# Nanobody designs against a Nocardia pyridoxamine 5'-phosphate oxidase family protein

Target sequence: MAGSEETPASGAGTRLTVGIERAEALRLLAAAPFGRIVFTHDALPAVRPVNHVIGADGSIVFCTRLSAGLVPASGRSVIVAYQADDIDPVRRTGWSVLAIGPAHTIAAGELAAEYARRLGTWDDPAGAVLGMEPTLVSGTRMIEEAAV

Starting nanobody, numbered sequentially rather than by an antibody scheme: QVQLVESGGGLVQAGGSLRLSCAASGRTFDVASMGWFRQAPGKEREIVGAIRTIFGSTYYADSVRGRVTISRDYAQNTVYLQMNSLKPEDTAVYYCAATDVFGDLSDLGEEDFNYWGQGTQVTVSS

This is the structural model for those sequences.
Amino acid sequence: MAGSEETPASGAGTRLTVGIERAEALRLLAAAPFGRIVFTHDALPAVRPVNHVIGADGSIVFCTRLSAGLVPASGRSVIVAYQADDIDPVRRTGWSVLAIGPAHTIAAGELAAEYARRLGTWDDPAGAVLGMEPTLVSGTRMIEEAAV
Amino acid sequence: QVQLVESGGGLVQAGGSLRLSCAASGRTFDVASMGWFRQAPGKEREIVGAIRTIFGSTYYADSVRGRVTISRDYAQNTVYLQMNSLKPEDTAVYYCAATDVFGDLSDLGEEDFNYWGQGTQVTVSS
């Protein structure tokens, strides 16, 4: 029985979690189809899925409704978190990126209108366009350990 | 392409204030930062400060820190340089500039800016 039987390569190995450098984490977030904005509303945590784009200056730009309780007063900012991921639910592999930083309203005008168009929300008069600085960025990647 | 037009230059007494404006037009959506530079007679052009176009964070050179403020009017696509407590050494031609290179504002130099205005003269008399 000492025949060199091939061991299945897809054994039930462990999953490894590794950190992602800032530049790679931001590239993954930029390519993600949408994310989740995390904020405080009436002293309670709130989470809202939103589309996003990366602005020319590296800001995370998203649109939210004025009634959502996220829109800060003109000229002010609010600290928020933004999360995106791409996780295979069967293999339990993929990545997750979290950005934390201040967000503020982009005042109505040509710039805001163009971002609203890119976000697919340009015809919503109740919407506001926000820009967020990704001050703190962390990312993790979950990979399958090779059966070697 | 991006076009930049400065205005608001002129003669001002030492200790006075002046606000420069820079109107941007053209393909401005890809502009990452806008900045103000100045060139005094016989000197190299130097950065005064810069602003990120979307987030609005700012950087100021040490020689002007505390005396200038850069702000943006998104609706009019205009960047301002408010200068206070002006000194004769602030006499220079002031240029508005724009770049599509994003990064830490303190690391940006003249070479990183792709688009330039024609300049506006600021003269501070004693």
């Amino acid at each position: 029985m000492a025949g060199s039987e091939e061991t299945p390569a897809s054994g039930a190995g462990t999953r490894l979690t590794v950190g992602i450098e800032r530049a790679e984490a931001l590239r993954l977030l930029a390519a993600a189809p949408f994310g989740r904005i995390v904020f405080t509303h009436d002293a309670l945590p709130a989470v809202r899925p939103v589309n996003h784009v990366i602005g020319a200056d590296g800001s995370i730009v998203f649109c939210t409704r004025l009634s959502a309780g996220l829109v800060p007063a003109s000229g002010r900012s609010v600290i928020v978190a933004y999360q995106a991921d791409d996780i295979d639910p069967v293999r339990r592999t993929g990545w997750s990126v979290l950005a934390i930083g201040p967000a503020h309203t982009i005042a109505a005008g040509e710039l805001a209108a163009e971002y609203a168009r890119r976000l697919g929300t340009w015809d919503d008069p109740a919407g506001a366009v926000l820009g967020m600085e990704p001050t703190l960025v962390s990312g993790t990647r979950m990979i399958e350990e090779a059966a070697v | 392409q991006v076009q930049l037009v400065e205005s608001g230059g002129g003669l001002v007494q030492a200790g006075g204030s002046l606000r420069l404006s820079c109107a941007a037009s053209g393909r401005t959506f890809d502009v990452a930062s806008m900045g103000w530079f100045r060139q005094a007679p016989g000197k190299e052009r130097e950065i005064v400060g810069a602003i990120r176009t979307i987030f609005g964070s700012t950087y100021y050179a040490d020689s002007v820190r505390g005396r200038v403020t850069i702000s943006r009017d998104y609706a009019q696509n205009t960047v301002y340089l408010q200068m206070n407590s002006l000194k004769p050494e602030d006499t220079a031609v002031y240029y508005c500039a724009a770049t599509d290179v994003f990064g830490d504002l303190s690391d940006l130099g003249e070479e990183d800016f792709n688009y330039w205005g024609q300049g506006t003269q600021v003269t501070v008399s004693s």

All structures and outcomes here are computed predictions, and none has been confirmed by experiment.

## R52Q

Is R52Q an upgrade over the starting binder? No, it is a severe downgrade in predicted binding. In the binder's CDR2 loop, R52 forms salt bridges with target D57 and E133 and hydrogen bonds to S59 and the D57 backbone. With glutamine, the binder cannot be placed reliably. A shorter, neutral side chain probably cannot link the two acids.

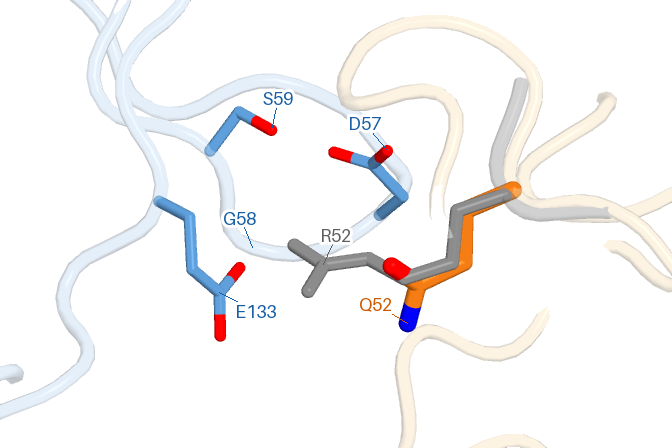
R52Q overlaid on the earlier pose, with the old side chain gray, the new one orange, and target D57, G58, S59 and E133 blue. In every panel, a dashed line is a polar contact in that particular model; the discussion ignores those that don't recur across predictions.

## V31T/A32G

Does V31T/A32G outperform the starting design, still the current lead? No, it is predicted to bind far worse, with no dependable pose. In CDR1, V31 only grazes target A56, while A32 rests against target D57. Glycine may give up that packing and loosen the loop, but its effect cannot be separated from threonine's.

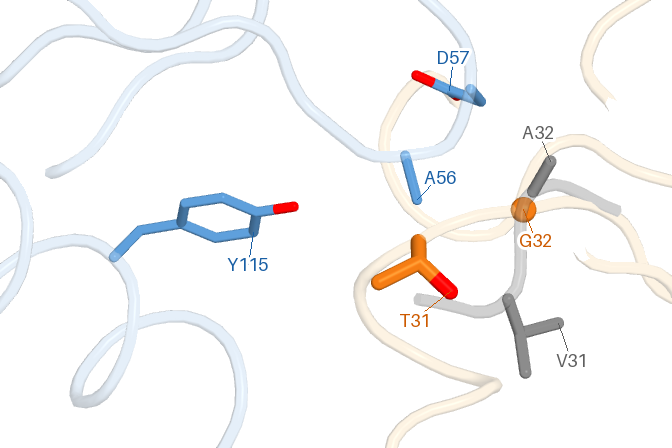
V31T/A32G overlaid on the earlier pose, beside target A56, D57 and Y115.

## F29V/F102M

How does F29V/F102M compare with the current lead in affinity? It comes out ahead in the prediction, and both replacements carry forward. In CDR1, F29 touches target L111 and E114, whereas V29 also meets Y115 and R118 on the same helix. In CDR3, M102 lies against target A56 and D57, where F102 meets D57 and G58. Compact valine may let the helix sit closer, although either replacement could supply the gain. Binder R27 also ends up near the similarly charged target R118.

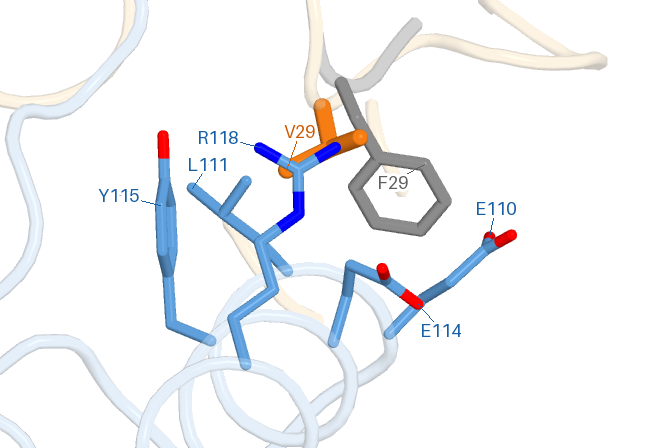
F29V beside target E110, L111, E114, Y115 and R118.

## I54L

Would I54L compromise the binder's hold? Probably not: the predicted hold stays about the same. Binder I54 nestles among target G55, D57, S59, V61, I106 and Y115, and its backbone hydrogen bonds to D57 and H104. Leucine loses G55 and V61 but preserves the rest, suggesting that a similarly sized aliphatic group is enough. The current lead keeps I54.

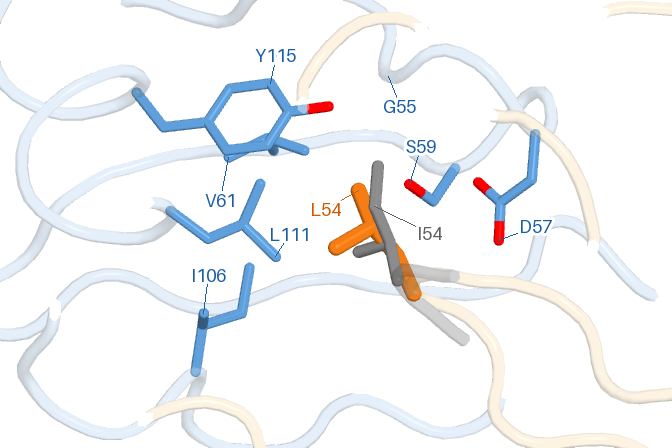
I54L among target G55, D57, S59, V61, I106, L111 and Y115.

## I54P

Does I54P make the binder stick better? No, predicted binding is much worse, and no trustworthy complex emerges. Proline lacks a backbone amide hydrogen and restricts the loop's shape, so it plausibly disrupts the backbone bonding of I54 to target D57 and H104.

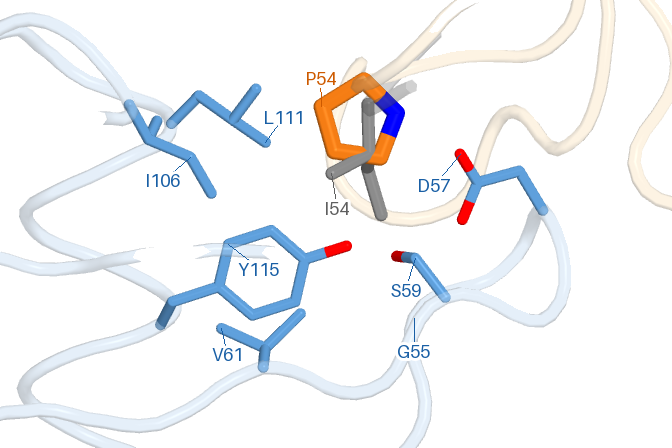
I54P with target G55, D57, S59, V61, I106, L111 and Y115.

## I54Q/F55Y

Could I54Q/F55Y boost affinity? No, predicted affinity drops sharply, leaving the binder's position uncertain. Glutamine brings a polar amide to where I54 meets target I106 and Y115. Tyrosine adds a hydroxyl to the F55 ring, which lies against target P102, M132 and E133. Burying either polar group without a partner could be costly.

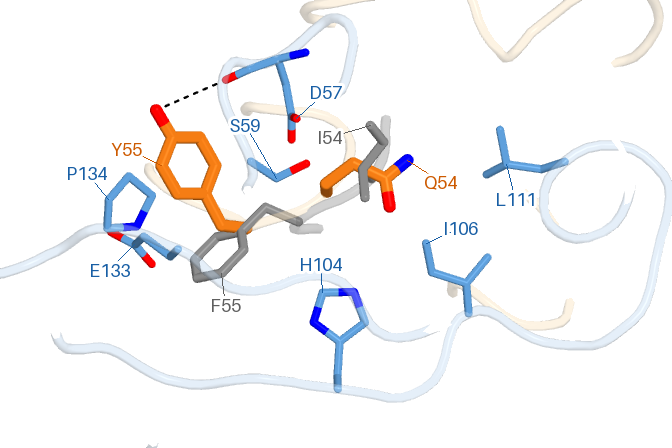
I54Q/F55Y near target D57, S59, H104, I106, L111, E133 and P134.

## T53K

Is T53K an upgrade over the current lead? No, it is a downgrade in modelled binding. Both threonine and lysine merely brush target D57 and L111. The losses appear elsewhere: binder I54 parts from target G55, and the binder's framework residue Y74 from target I106 and L111. Accommodating the long lysine may disturb the packing around it.

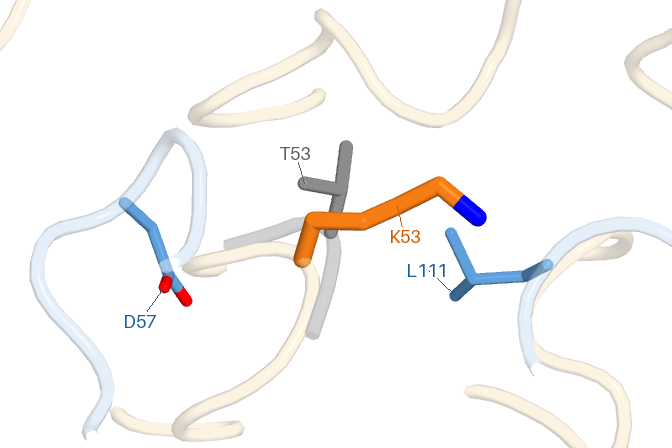
T53K beside target D57 and L111.

## R27L/V29D

Does R27L/V29D outperform the current lead at binding? No, it underperforms badly in the prediction and finds no convincing pose. Leucine removes the positive charge near target R118, which might seem helpful. Aspartate, however, puts an acid where V29 meets the target's hydrophobic L111 and acidic E114. That mismatch is a plausible cause, though neither replacement is tested alone.

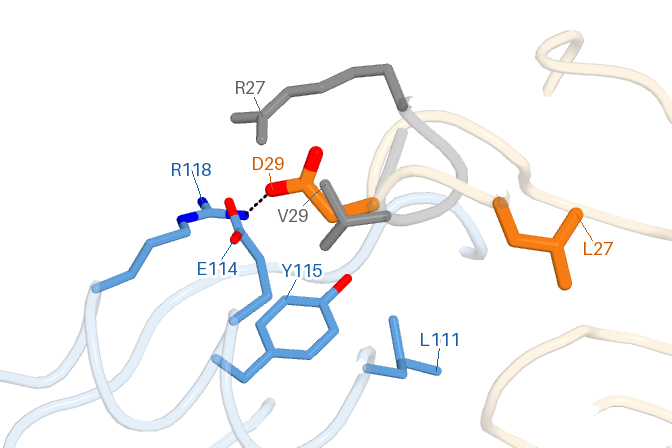
R27L/V29D with target L111, E114, Y115 and R118.

## R27W/F55N

How does R27W/F55N compare in affinity? It is predicted to fall far short of the current lead, and its contacts are unreliable. Tryptophan trades the charge near target R118 for bulk, while asparagine removes the ring lying against target P102, M132 and E133. Lost hydrophobic packing could be responsible, but so could the tryptophan.

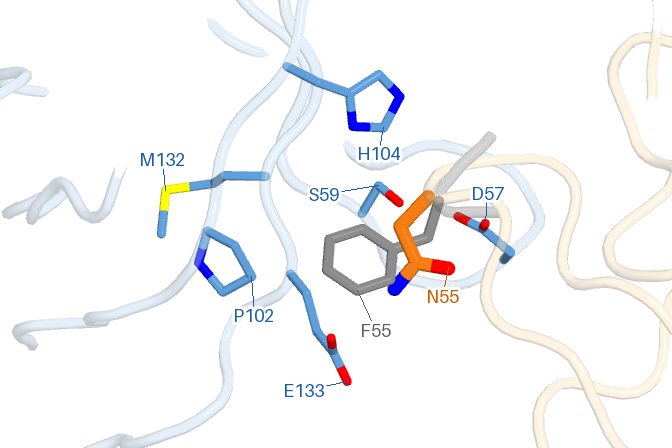
F55N overlaid on the earlier pose, with target D57, S59, P102, H104, M132 and E133.

## I54F

Would I54F weaken the binder's grip? Yes, the predicted grip suffers greatly, with no clear docking arrangement. Phenylalanine is hydrophobic, like the tolerated leucine, but its broad, rigid ring probably does not fit the space I54 occupies between target S59, I106 and Y115.

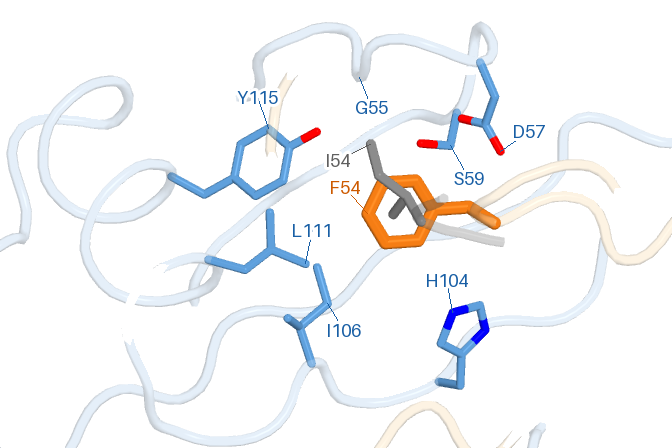
I54F among target G55, D57, S59, H104, I106, L111 and Y115.

## A32R

Does A32R help the binder stick? No, computed binding is far worse. Because binder A32 touches target D57, one might expect arginine to form a salt bridge, yet no credible pose results. The likely problem is room, since a spot that suits a methyl group may not admit a long side chain.

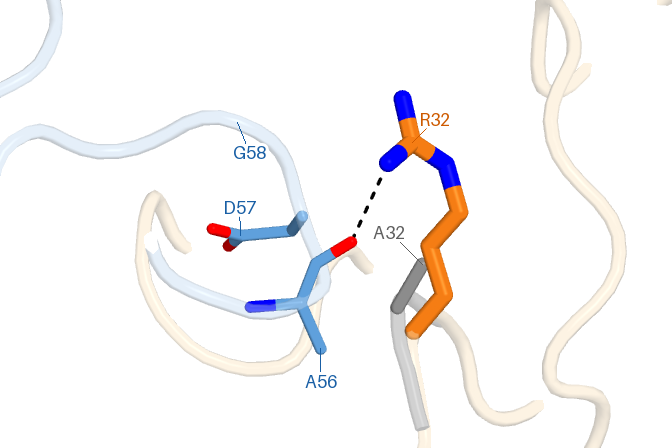
A32R beside target A56, D57 and G58.

## F55I

Could F55I boost binding? Yes, the predicted boost is large, and this design becomes the current lead. Isoleucine keeps the backbone hydrogen bond to target D57 and the packing against E133, while exchanging P102 and M132 for D57 and S59. Neighbouring binder I54 gives up its packing against target G55 and D57. The smaller, branched side chain may seat this part of CDR2 better against the target.

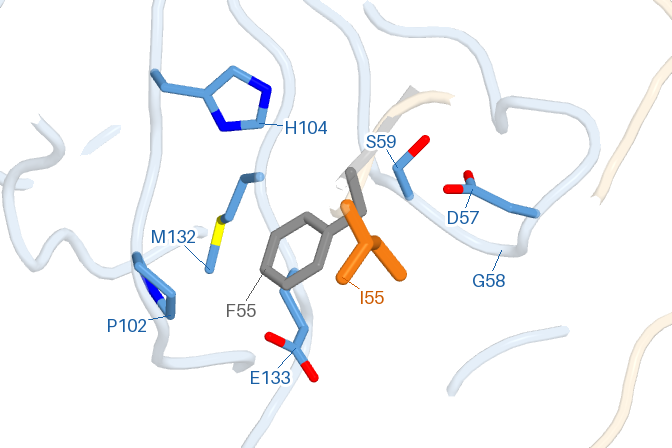
F55I with target D57, G58, S59, P102, H104, M132 and E133.

## G109P

Is G109P an upgrade? No, it is a sideways move in predicted binding and is not retained. Neither glycine nor proline makes lasting contact with the target from this CDR3 position, which may be why the added stiffness matters so little.

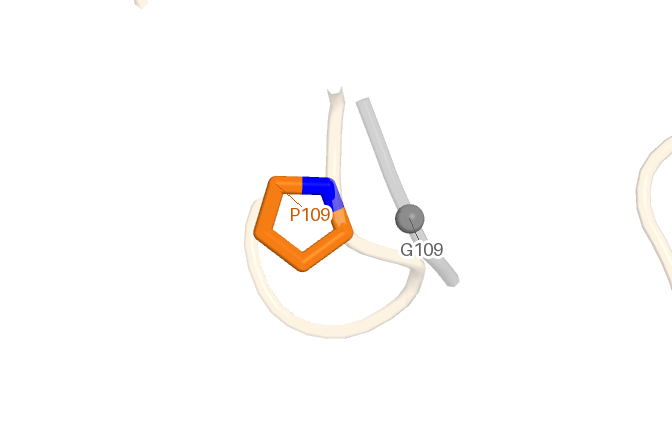
G109P in the binder, with no target residue near enough to draw.

## T28I

Does T28I outperform the current lead? Yes, it is predicted to bind better and carries forward. Binder T28 has no consistent target contact, but I28 leans against target E110, which also gains a hydrogen bond from binder N77 in the framework. Isoleucine may cover the nonpolar stem of the glutamate while leaving its charged tip available.

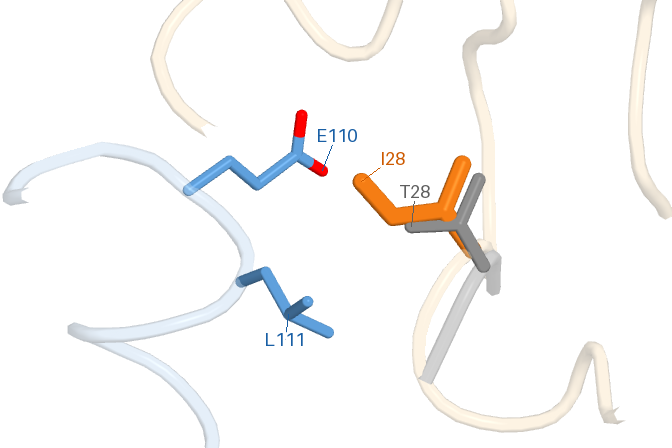
T28I beside target E110 and L111.

## D100T/N114D

How does D100T/N114D compare in affinity? It closely matches the current lead in the prediction, and neither replacement is kept. These CDR3 positions have no steady hold on the target before or after, so moving a negative charge between them appears to change little.

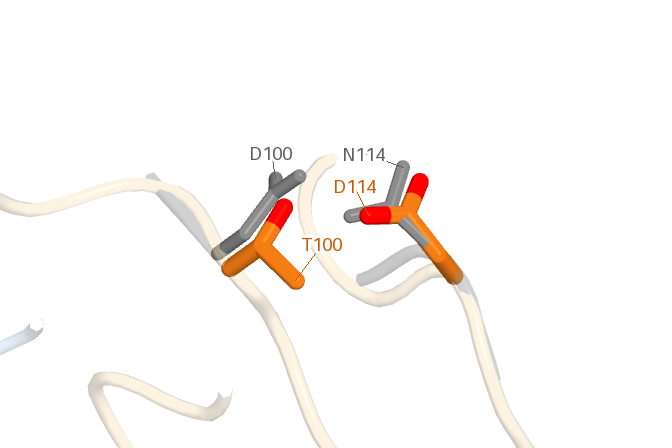
D100T/N114D in the binder, with no target residue within drawing range.

## V29R

Would V29R compromise the binder's hold? Yes, the modelled hold is much weaker. Binder R29 and R27 both gain salt bridges to target E114, but the pose shifts, and of valine's packing partners only target L111 remains. Binder D30 loses its salt bridge to target R118, while binder A32 and I54 leave target A56 and S59, respectively. New contacts from binder R52 to target D57 and E133 apparently cannot make up for the disturbed fit.

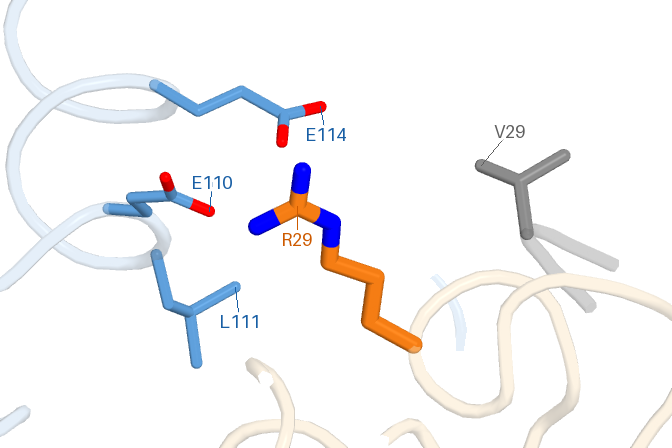
V29R with the old binder overlaid on the new pose, near target E110, L111 and E114.

## T28I/F29V/F55I/F102M and what the target wants

The best design overall combines these replacements and is predicted to bind far better than the start, with a confidently modelled interface.

Final sequence: QVQLVESGGGLVQAGGSLRLSCAASGRIVDVASMGWFRQAPGKEREIVGAIRTIIGSTYYADSVRGRVTISRDYAQNTVYLQMNSLKPEDTAVYYCAATDVMGDLSDLGEEDFNYWGQGTQVTVSS

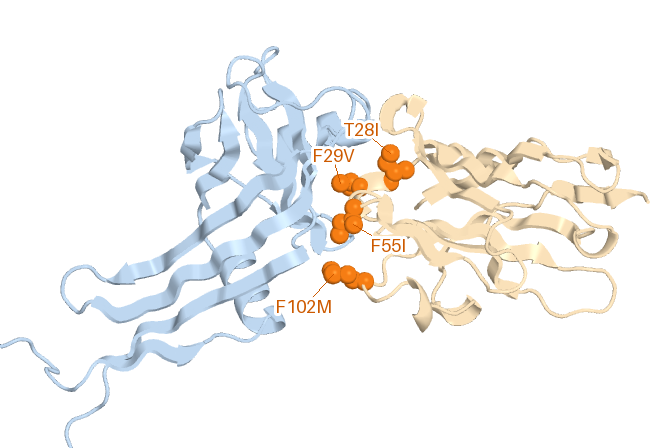
The whole final complex, with the target pale blue, the binder pale orange and the side chains changed from the start as orange spheres.

The predictions favor a binder that grips both the target loop around D57 and the helix spanning E110 to R118. At the loop, they favor arginine at binder position 52, although in the final pose it packs against target D57 without its original salt bridges. They also favor isoleucine or leucine at 54, isoleucine at 55 and a small alanine at 32, with the CDR2 backbone free to hydrogen bond to target D57 and H104. Binder M102 packs here too, though its separate contribution is unknown.

Along the helix, the preference is for branched hydrophobic side chains, I28 and V29, beside the salt bridge from binder D30 to target R118. The framework also takes part: binder R72 and Y74 hydrogen bond to target H104, and binder N77 to target E110.

The predictions disfavor glutamine at binder position 52, proline or phenylalanine at 54, and long positive side chains at 29, 32 or 53, even with a target acid nearby. On this acidic surface, they reward close aliphatic packing more than added charge.